Target, 3-dehydroquinate dehydratase: MTAPTTAPIPILFLNGPNANLYGLDPSGTYGSESFPALQARCERHAESIGVALDFRQSNHEGVLVDWIQEGRGTKAGLVINAAGLTYSSVPILDALLAFPGPIIETHMSNIWKREPFRHHSYVSRAATGVIAGLGGLGYALAITAVATLVREGGK

Starting minibinder, 77 residues: MTEEELQKLVKAILDILVAILRGYAEKMHKGEITGKEMKDFLRTLTAAMQVMRLYARPEIYDKYLKKIEKIMEKGLS

Modelled complex:
């Protein structure tokens, strides 16, 4: 057997405004899993499938834009939950359109059951796929999805 | 169409979509899912969630959400 050792796939996972508050209200829209617990779950899942996960959160639009730009040339794929910025941010959309690898959009809640203004995602115009309404399972699925796409060299 | 008739159709459509999801989740569990199949899986998942949102009564919504969650747990394990 002569298969080469494969380095972990570098994936950037961005979380937008207020994601750091997940789990604070266990009965609320985002469920009972805290953001640190969610991060730990994502990191364990990523390790199990050969992904080097870089998991970040910011309340600041410009910081998210800078991180997407940083990912150009350093990350093979991107998962993003832009949170409230999903429905309003042309700057994030434009940054995502310039990102060369596959992009998976994710949401903790089923955004389509919520206010009508949450039904029109700017991020979806750049994303290969969308996962909403599955909480932490959705986050794990997004990591697997983007890794699968990277391994096939596709978008 | 009566509400009862609509819910029967909703369940029939969701059963088909869930069967497709289950097939792809099995490939995912085995590490055999292709990029094309992953895209199809995500589109099928979105379709199921939209049918549930638009047409399912709350109890039907919850039933199929639980089915989908179990499928995902298996696929990701």

The site on the target includes a helical face bearing Leu137, Leu141, Thr144 and Thr148, a strand and loop running from Val130 to Leu134, and a patch formed by Asn110, Trp112 and Lys113. The binder meets it with three helices. All structures here are computer models, and effects on binding are predicted from them rather than measured. Each trial is compared with the parent sequence, meaning the best design so far, and every change is made in the binder.

## Trial 1

Problem: What does Lys39Arg + Phe41Ser, both in helix 2, do?

Solution: The calculation strongly disfavors it. In the parent sequence, binder Lys39 lies against target Thr128 and Leu149 and hydrogen-bonds to the backbone of target Lys155, while binder Phe41 covers target Leu141. The variant cannot be placed reliably. Serine may be too small and polar to cover leucine, but either change could be responsible.

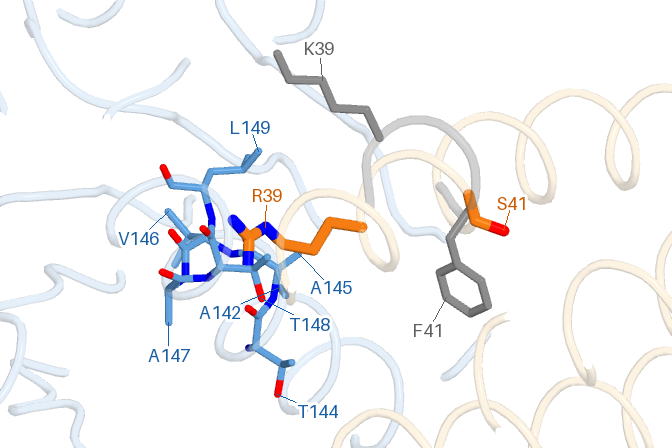
Lys39Arg + Phe41Ser overlaid on the parent pose near target Thr148 and Leu149, with old side chains gray, new ones orange and target residues blue. The close-ups each come from a single predicted structure, whose polar contacts are dashed; the text counts only contacts that most of the models share.

## Trial 2

Problem: How does Leu65Tyr + Leu76Lys, in helix 3, fare?

Solution: It is predicted to impair binding severely. Binder Leu76 nestles among target His45, Ala140, Leu141 and Thr144, whereas lysine keeps no lasting contact. Binder Tyr65 engages target Gly133 and Leu134 more closely than leucine does, hydrogen-bonding to the glycine backbone. Bringing a charge to the largely nonpolar site of Leu76 plausibly outweighs that gain.

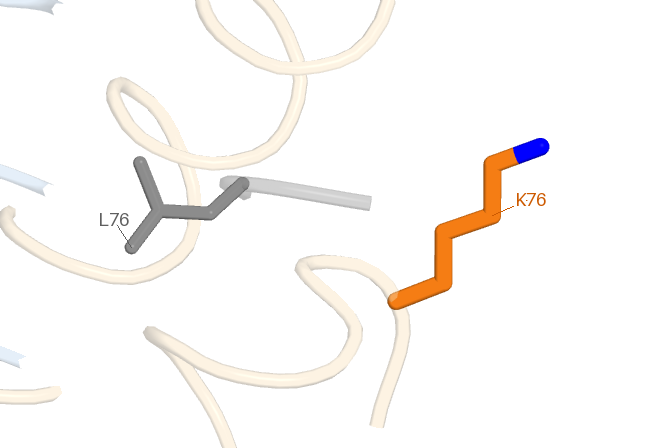
Leu76Lys, with the old binder overlaid on the new pose and no target residue near enough to draw.

## Trial 3

Problem: What follows from two tyrosines, Lys39Tyr + Leu65Tyr?

Solution: This pair is heavily disfavored by the calculation. No dependable binding arrangement emerges, so the new contacts are unknown. A rigid ring may be a poor substitute for binder Lys39, whose flexible chain reaches the target backbone. However, Leu65Tyr also appears in trial 2 and could contribute to both results.

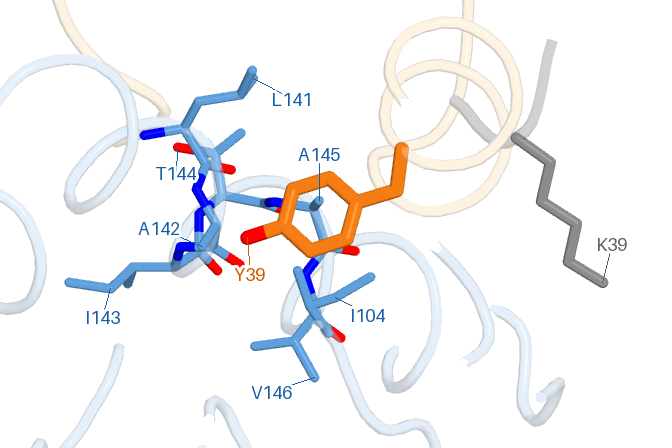
Lys39Tyr overlaid on the parent pose near target Ile104, Leu141 and Ala145.

## Trial 4

Problem: What is the effect of Lys36Arg + Phe41Ser in helix 2?

Solution: Predicted binding is far worse. Binder Lys36 only grazes target Glu152, and arginine preserves its charge, yet the variant's placement is uncertain. As in trial 1, suspicion falls on removing the Phe41 ring from target Leu141, although that change is not tested alone.

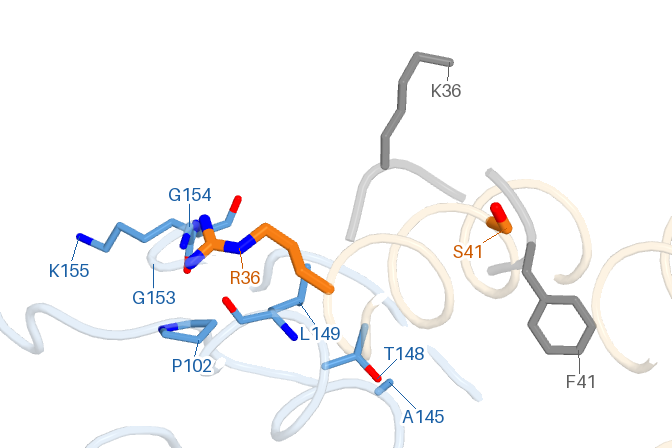
Lys36Arg + Phe41Ser overlaid on the parent pose near target Thr148, Leu149 and Lys155.

## Trial 5

Problem: How does Arg53Met + Tyr61Ser, spanning helices 2 and 3, compare?

Solution: It is favored by the calculation and becomes the parent sequence. Binder Arg53 contacts target Trp112 and Lys113, with a hydrogen bond to the Trp112 backbone; methionine instead rests against target Asn110 and Lys113. Binder Ser61 gives up tyrosine's hydrogen bond to Asn110 and its packing against Lys113, while binder Thr46 gains contact with Trp112. Removing a positive charge beside the target lysine may help, though the two changes cannot be separated here.

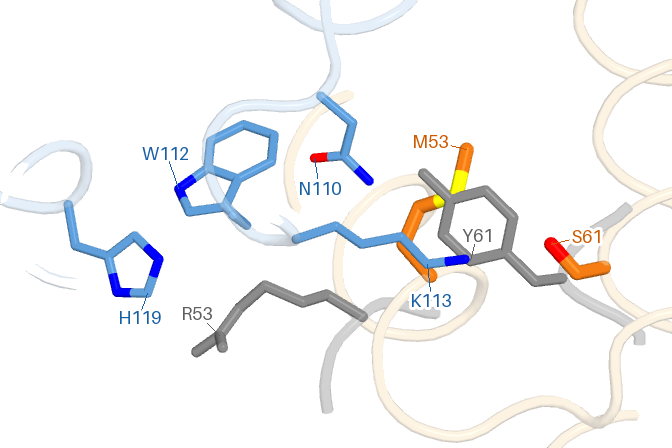
Arg53Met + Tyr61Ser beside target Asn110, Trp112, Lys113 and His119.

## Trial 6

Problem: What happens with Leu45Lys + Leu76Val, in helices 2 and 3?

Solution: A large loss of binding is predicted. Binder Leu45 presses against target Leu134, which lysine merely brushes. Binder Val76 retains target Ala140 and Leu141 and makes a backbone hydrogen bond to target His45, but no longer packs against His45 or Thr144. Binder Leu42 also loses Leu141. Both changes reduce hydrophobic coverage, a likely source of the penalty.

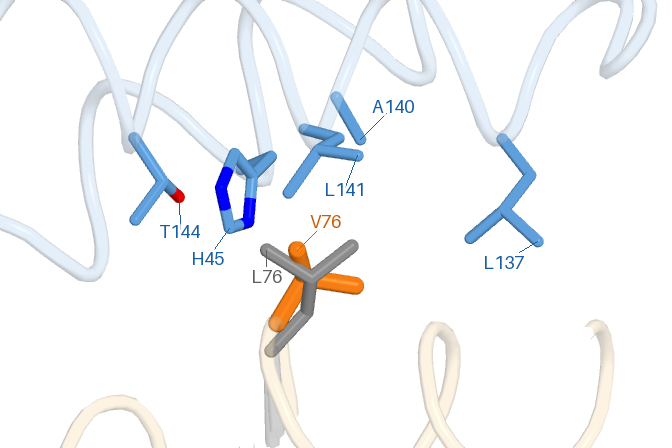
Leu76Val among target His45, Ala140, Leu141 and Thr144.

## Trial 7

Problem: What does Ala47Ile + Met72Val, in helices 2 and 3, do?

Solution: The pair is predicted to improve binding, and both changes are carried forward. In the parent sequence, binder Met72 touches target Leu137; valine reaches both Leu137 and Leu141. Binder Met49 also gains contact with target Asn110. A compact nonpolar side chain may fit the two leucines better. Position 47 has no persistent target contact before or after, but an indirect contribution remains possible.

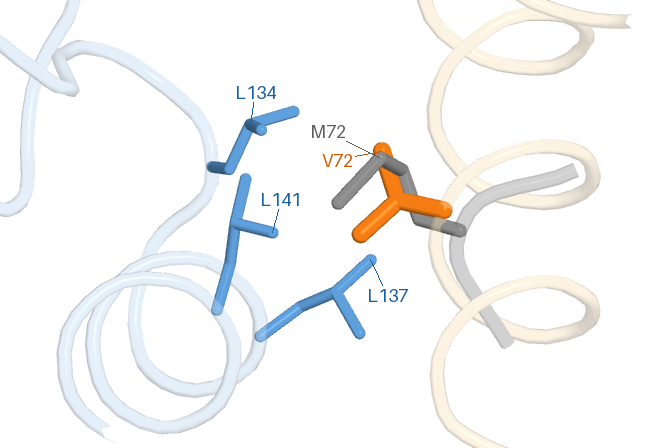
Met72Val beside target Leu134, Leu137 and Leu141.

## Trial 8

Problem: How does a larger ring in helix 2, Phe41Trp, fare?

Solution: The calculation disfavors it. Tryptophan still meets target Leu141, but neighboring binder Leu42 loses its contact with that residue. The extra bulk may disturb local packing. Together with the serine variants, this suggests that phenylalanine is about the size this spot accommodates.

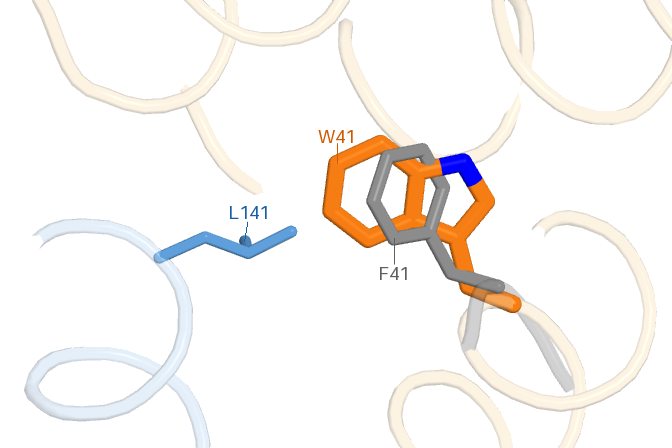
Phe41Trp next to target Leu141.

## Trial 9

Problem: Does the extra carbon of Val72Ile, in helix 3, matter?

Solution: Predicted binding is essentially unchanged, so valine stays. Both branched side chains contact target Leu137 and Leu141, which probably explains the tie. Elsewhere, binder Met49 trades target Asn110 and Trp112 for Leu134, and binder Lys39 loses its hydrogen bond, without a clear net effect.

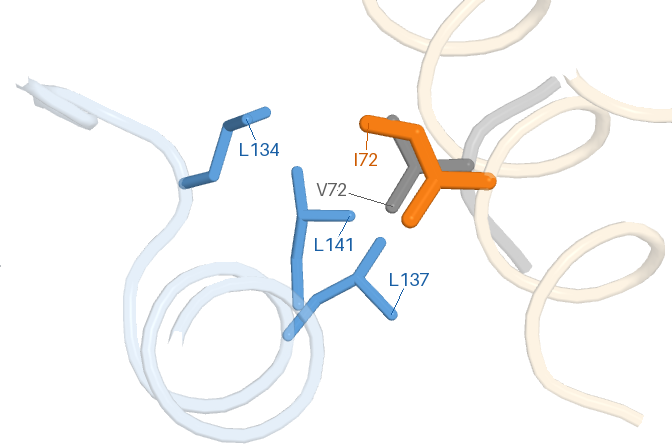
Val72Ile beside target Leu134, Leu137 and Leu141.

## Trial 10

Problem: What results from Met53Gly, which removes a helix 2 side chain?

Solution: Binding is predicted to improve, making this the parent sequence. Binder Met53 lies against target Trp112 and Lys113, which glycine scarcely reaches. However, binder Leu54 now meets Trp112, and binder Met49 gains target Leu134. Glycine usually costs helix stability, but here the vacated space may let its neighbors settle against the target.

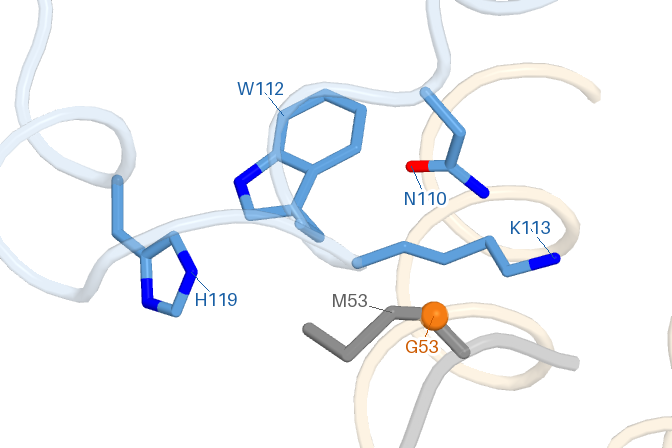
Met53Gly near target Asn110, Trp112, Lys113 and His119.

## Trial 11

Problem: What is the effect of Asp62Leu + Glu69Asp in helix 3?

Solution: The calculation is indifferent, and the parent sequence stands. Binder Asp62 only skims target Lys113, and leucine finds no stable partner. At binder position 69, the shorter aspartate keeps glutamate's contact with target Leu137, so little seems to be lost. A backbone hydrogen bond gained between binder Gly35 and target Glu152 brings no evident advantage.

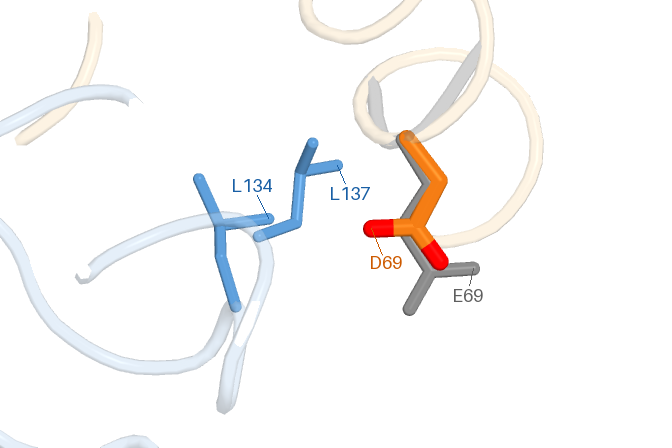
Glu69Asp near target Leu134 and Leu137.

## Trial 12

Problem: How does Met52Ser + Gly53Ile, in helix 2, compare?

Solution: It is predicted to impair binding. Binder Ser52 loses methionine's faint contact with target Asn110. Binder Ile53 presses on target Asn110 and Lys113, while binder Met49 loses both its packing and its backbone hydrogen bond to Asn110. Renewed bulk at 53 may displace Met49, consistent with trial 10, though Met52Ser could share the blame.

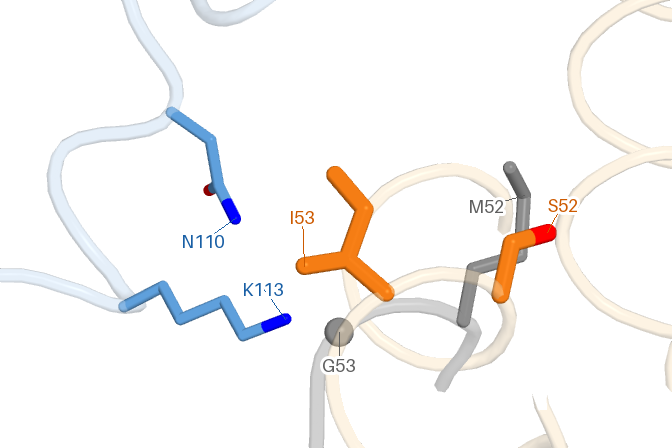
Met52Ser + Gly53Ile near target Asn110 and Lys113, with the old binder overlaid on the new pose.

## Trial 13

Problem: What follows from Met28Glu + Met38Gly, in helices 1 and 2?

Solution: The combination is strongly disfavored by the calculation. Binder Met28 covers target Leu141 and Thr144, and binder Met38 covers target Thr144, Ala145 and Thr148. The variant yields no trustworthy pose. Adding a charge and deleting a side chain probably strips nonpolar cover from this target helix, with each change's share unknown.

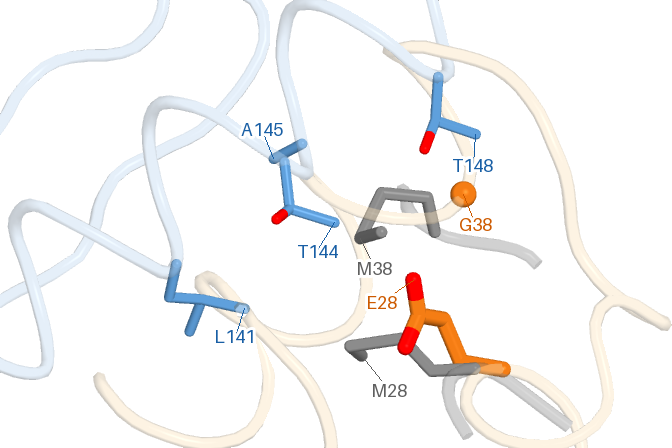
Met28Glu + Met38Gly overlaid on the parent pose beside target Leu141, Thr144, Ala145 and Thr148.

## Trial 14

Problem: What does Leu9Glu + Ser61Tyr, in helices 1 and 3, do?

Solution: It leaves predicted binding about the same and is not kept. Binder position 9 holds no target contact with either residue. Binder Tyr61 hydrogen-bonds to target Asn110 and packs against it and Lys113, where serine only grazes the lysine. Meanwhile, the contacts that binder Met49 and Leu54 gain in trial 10 disappear, so gains and losses may cancel.

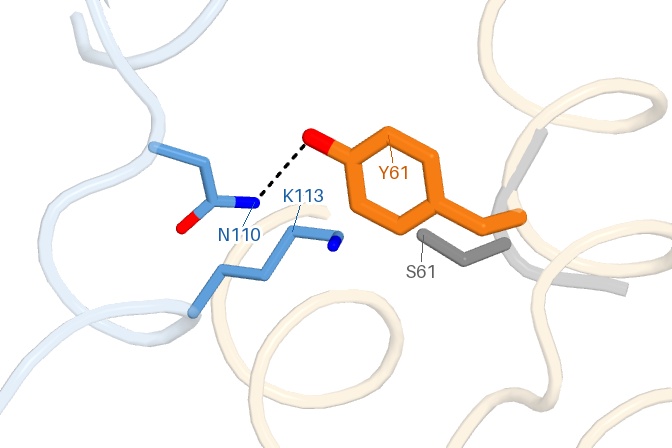
Ser61Tyr beside target Asn110 and Lys113.

## Trial 15

Problem: How does Ser61Tyr + Asp62Lys, in helix 3, fare?

Solution: It is neither favored nor disfavored by the calculation, and the parent sequence remains. The same exchange of contacts accompanies binder Tyr61, while binder Lys62 loses aspartate's marginal contact with target Lys113. Two ties with tyrosine restored suggest that serine is not essential at 61.

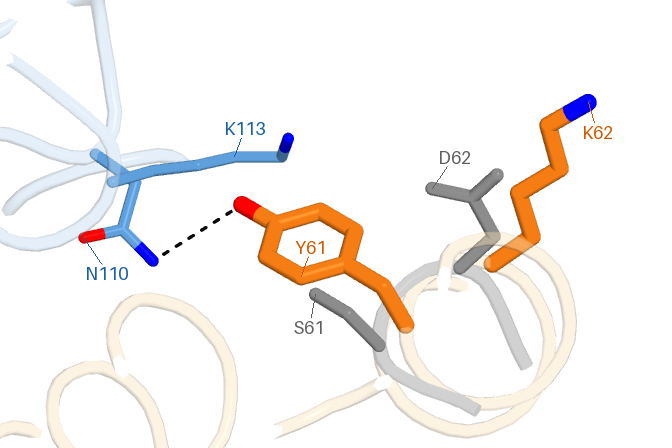
Ser61Tyr + Asp62Lys beside target Asn110 and Lys113.

## Trial 16

Problem: What happens with Leu65Thr + Ile68Phe in helix 3?

Solution: No appreciable shift in binding is predicted, and neither change is adopted. Both binder positions lose a light touch on target Leu134, with Thr65 still brushing target Gly133. Binder Ser61 and Asp62 gain a hydrogen bond and a salt bridge, respectively, to target Lys113, and binder Gly35 bonds to target Glu152. Binder Met28 loses target Thr144 and binder Met49 loses Gly133, possibly offsetting those polar gains.

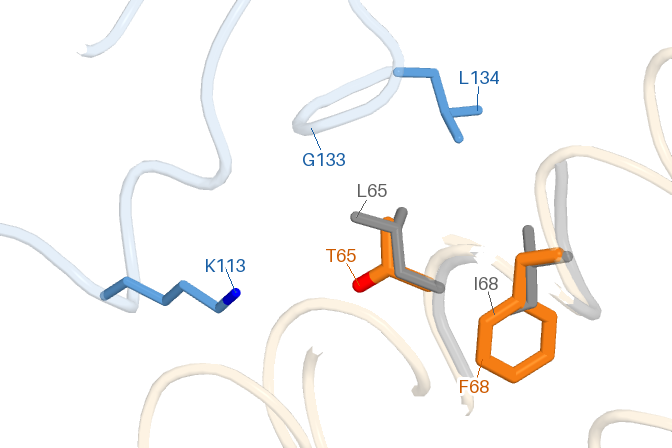
Leu65Thr + Ile68Phe near target Lys113, Gly133 and Leu134.

## What the target wants

The best design comes from trial 10. It carries Ala47Ile + Arg53Gly + Tyr61Ser + Met72Val and is predicted to bind far better than the start, with a confidently modelled interface.

Final sequence: MTEEELQKLVKAILDILVAILRGYAEKMHKGEITGKEMKDFLRTLTIAMQVMGLYARPEISDKYLKKIEKIVEKGLS

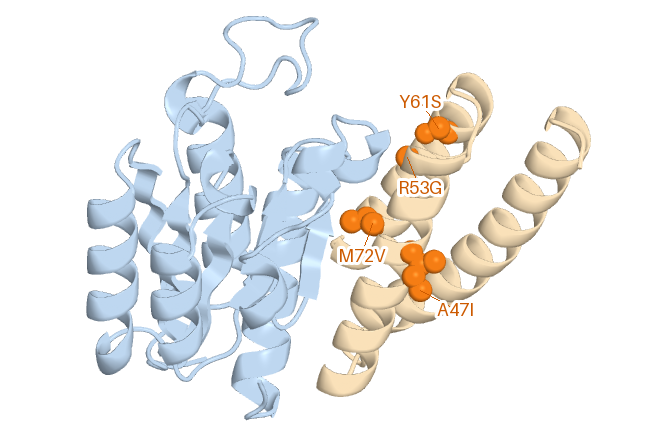
The whole final complex, with the target pale blue, the binder pale orange and side chains that differ from the start as orange spheres.

The predictions favor broad hydrophobic cover of the target helix around Leu141, supplied by binder Met28, Met38, Phe41 and Leu76, with valine or isoleucine at 72. Alongside, binder Leu42 and Leu45 cover target Ile131 and Leu134, while binder Lys39 and Thr46 hydrogen-bond to the target backbone at Lys155 and Val130. Near target Asn110 and Trp112, they favor glycine at binder position 53, apparently leaving room for binder Met49 and Leu54 to pack beside Gln50.

Binder positions 9, 61, 62, 68 and 69 appear tolerant of the substitutions tried. The calculations argue against tryptophan at 41 and bulk at 53. On the less direct evidence of paired changes, they also discourage charges at 28, 45 or 76, smaller side chains at 38, 41 or 76, tyrosine at 65, and replacing Lys39.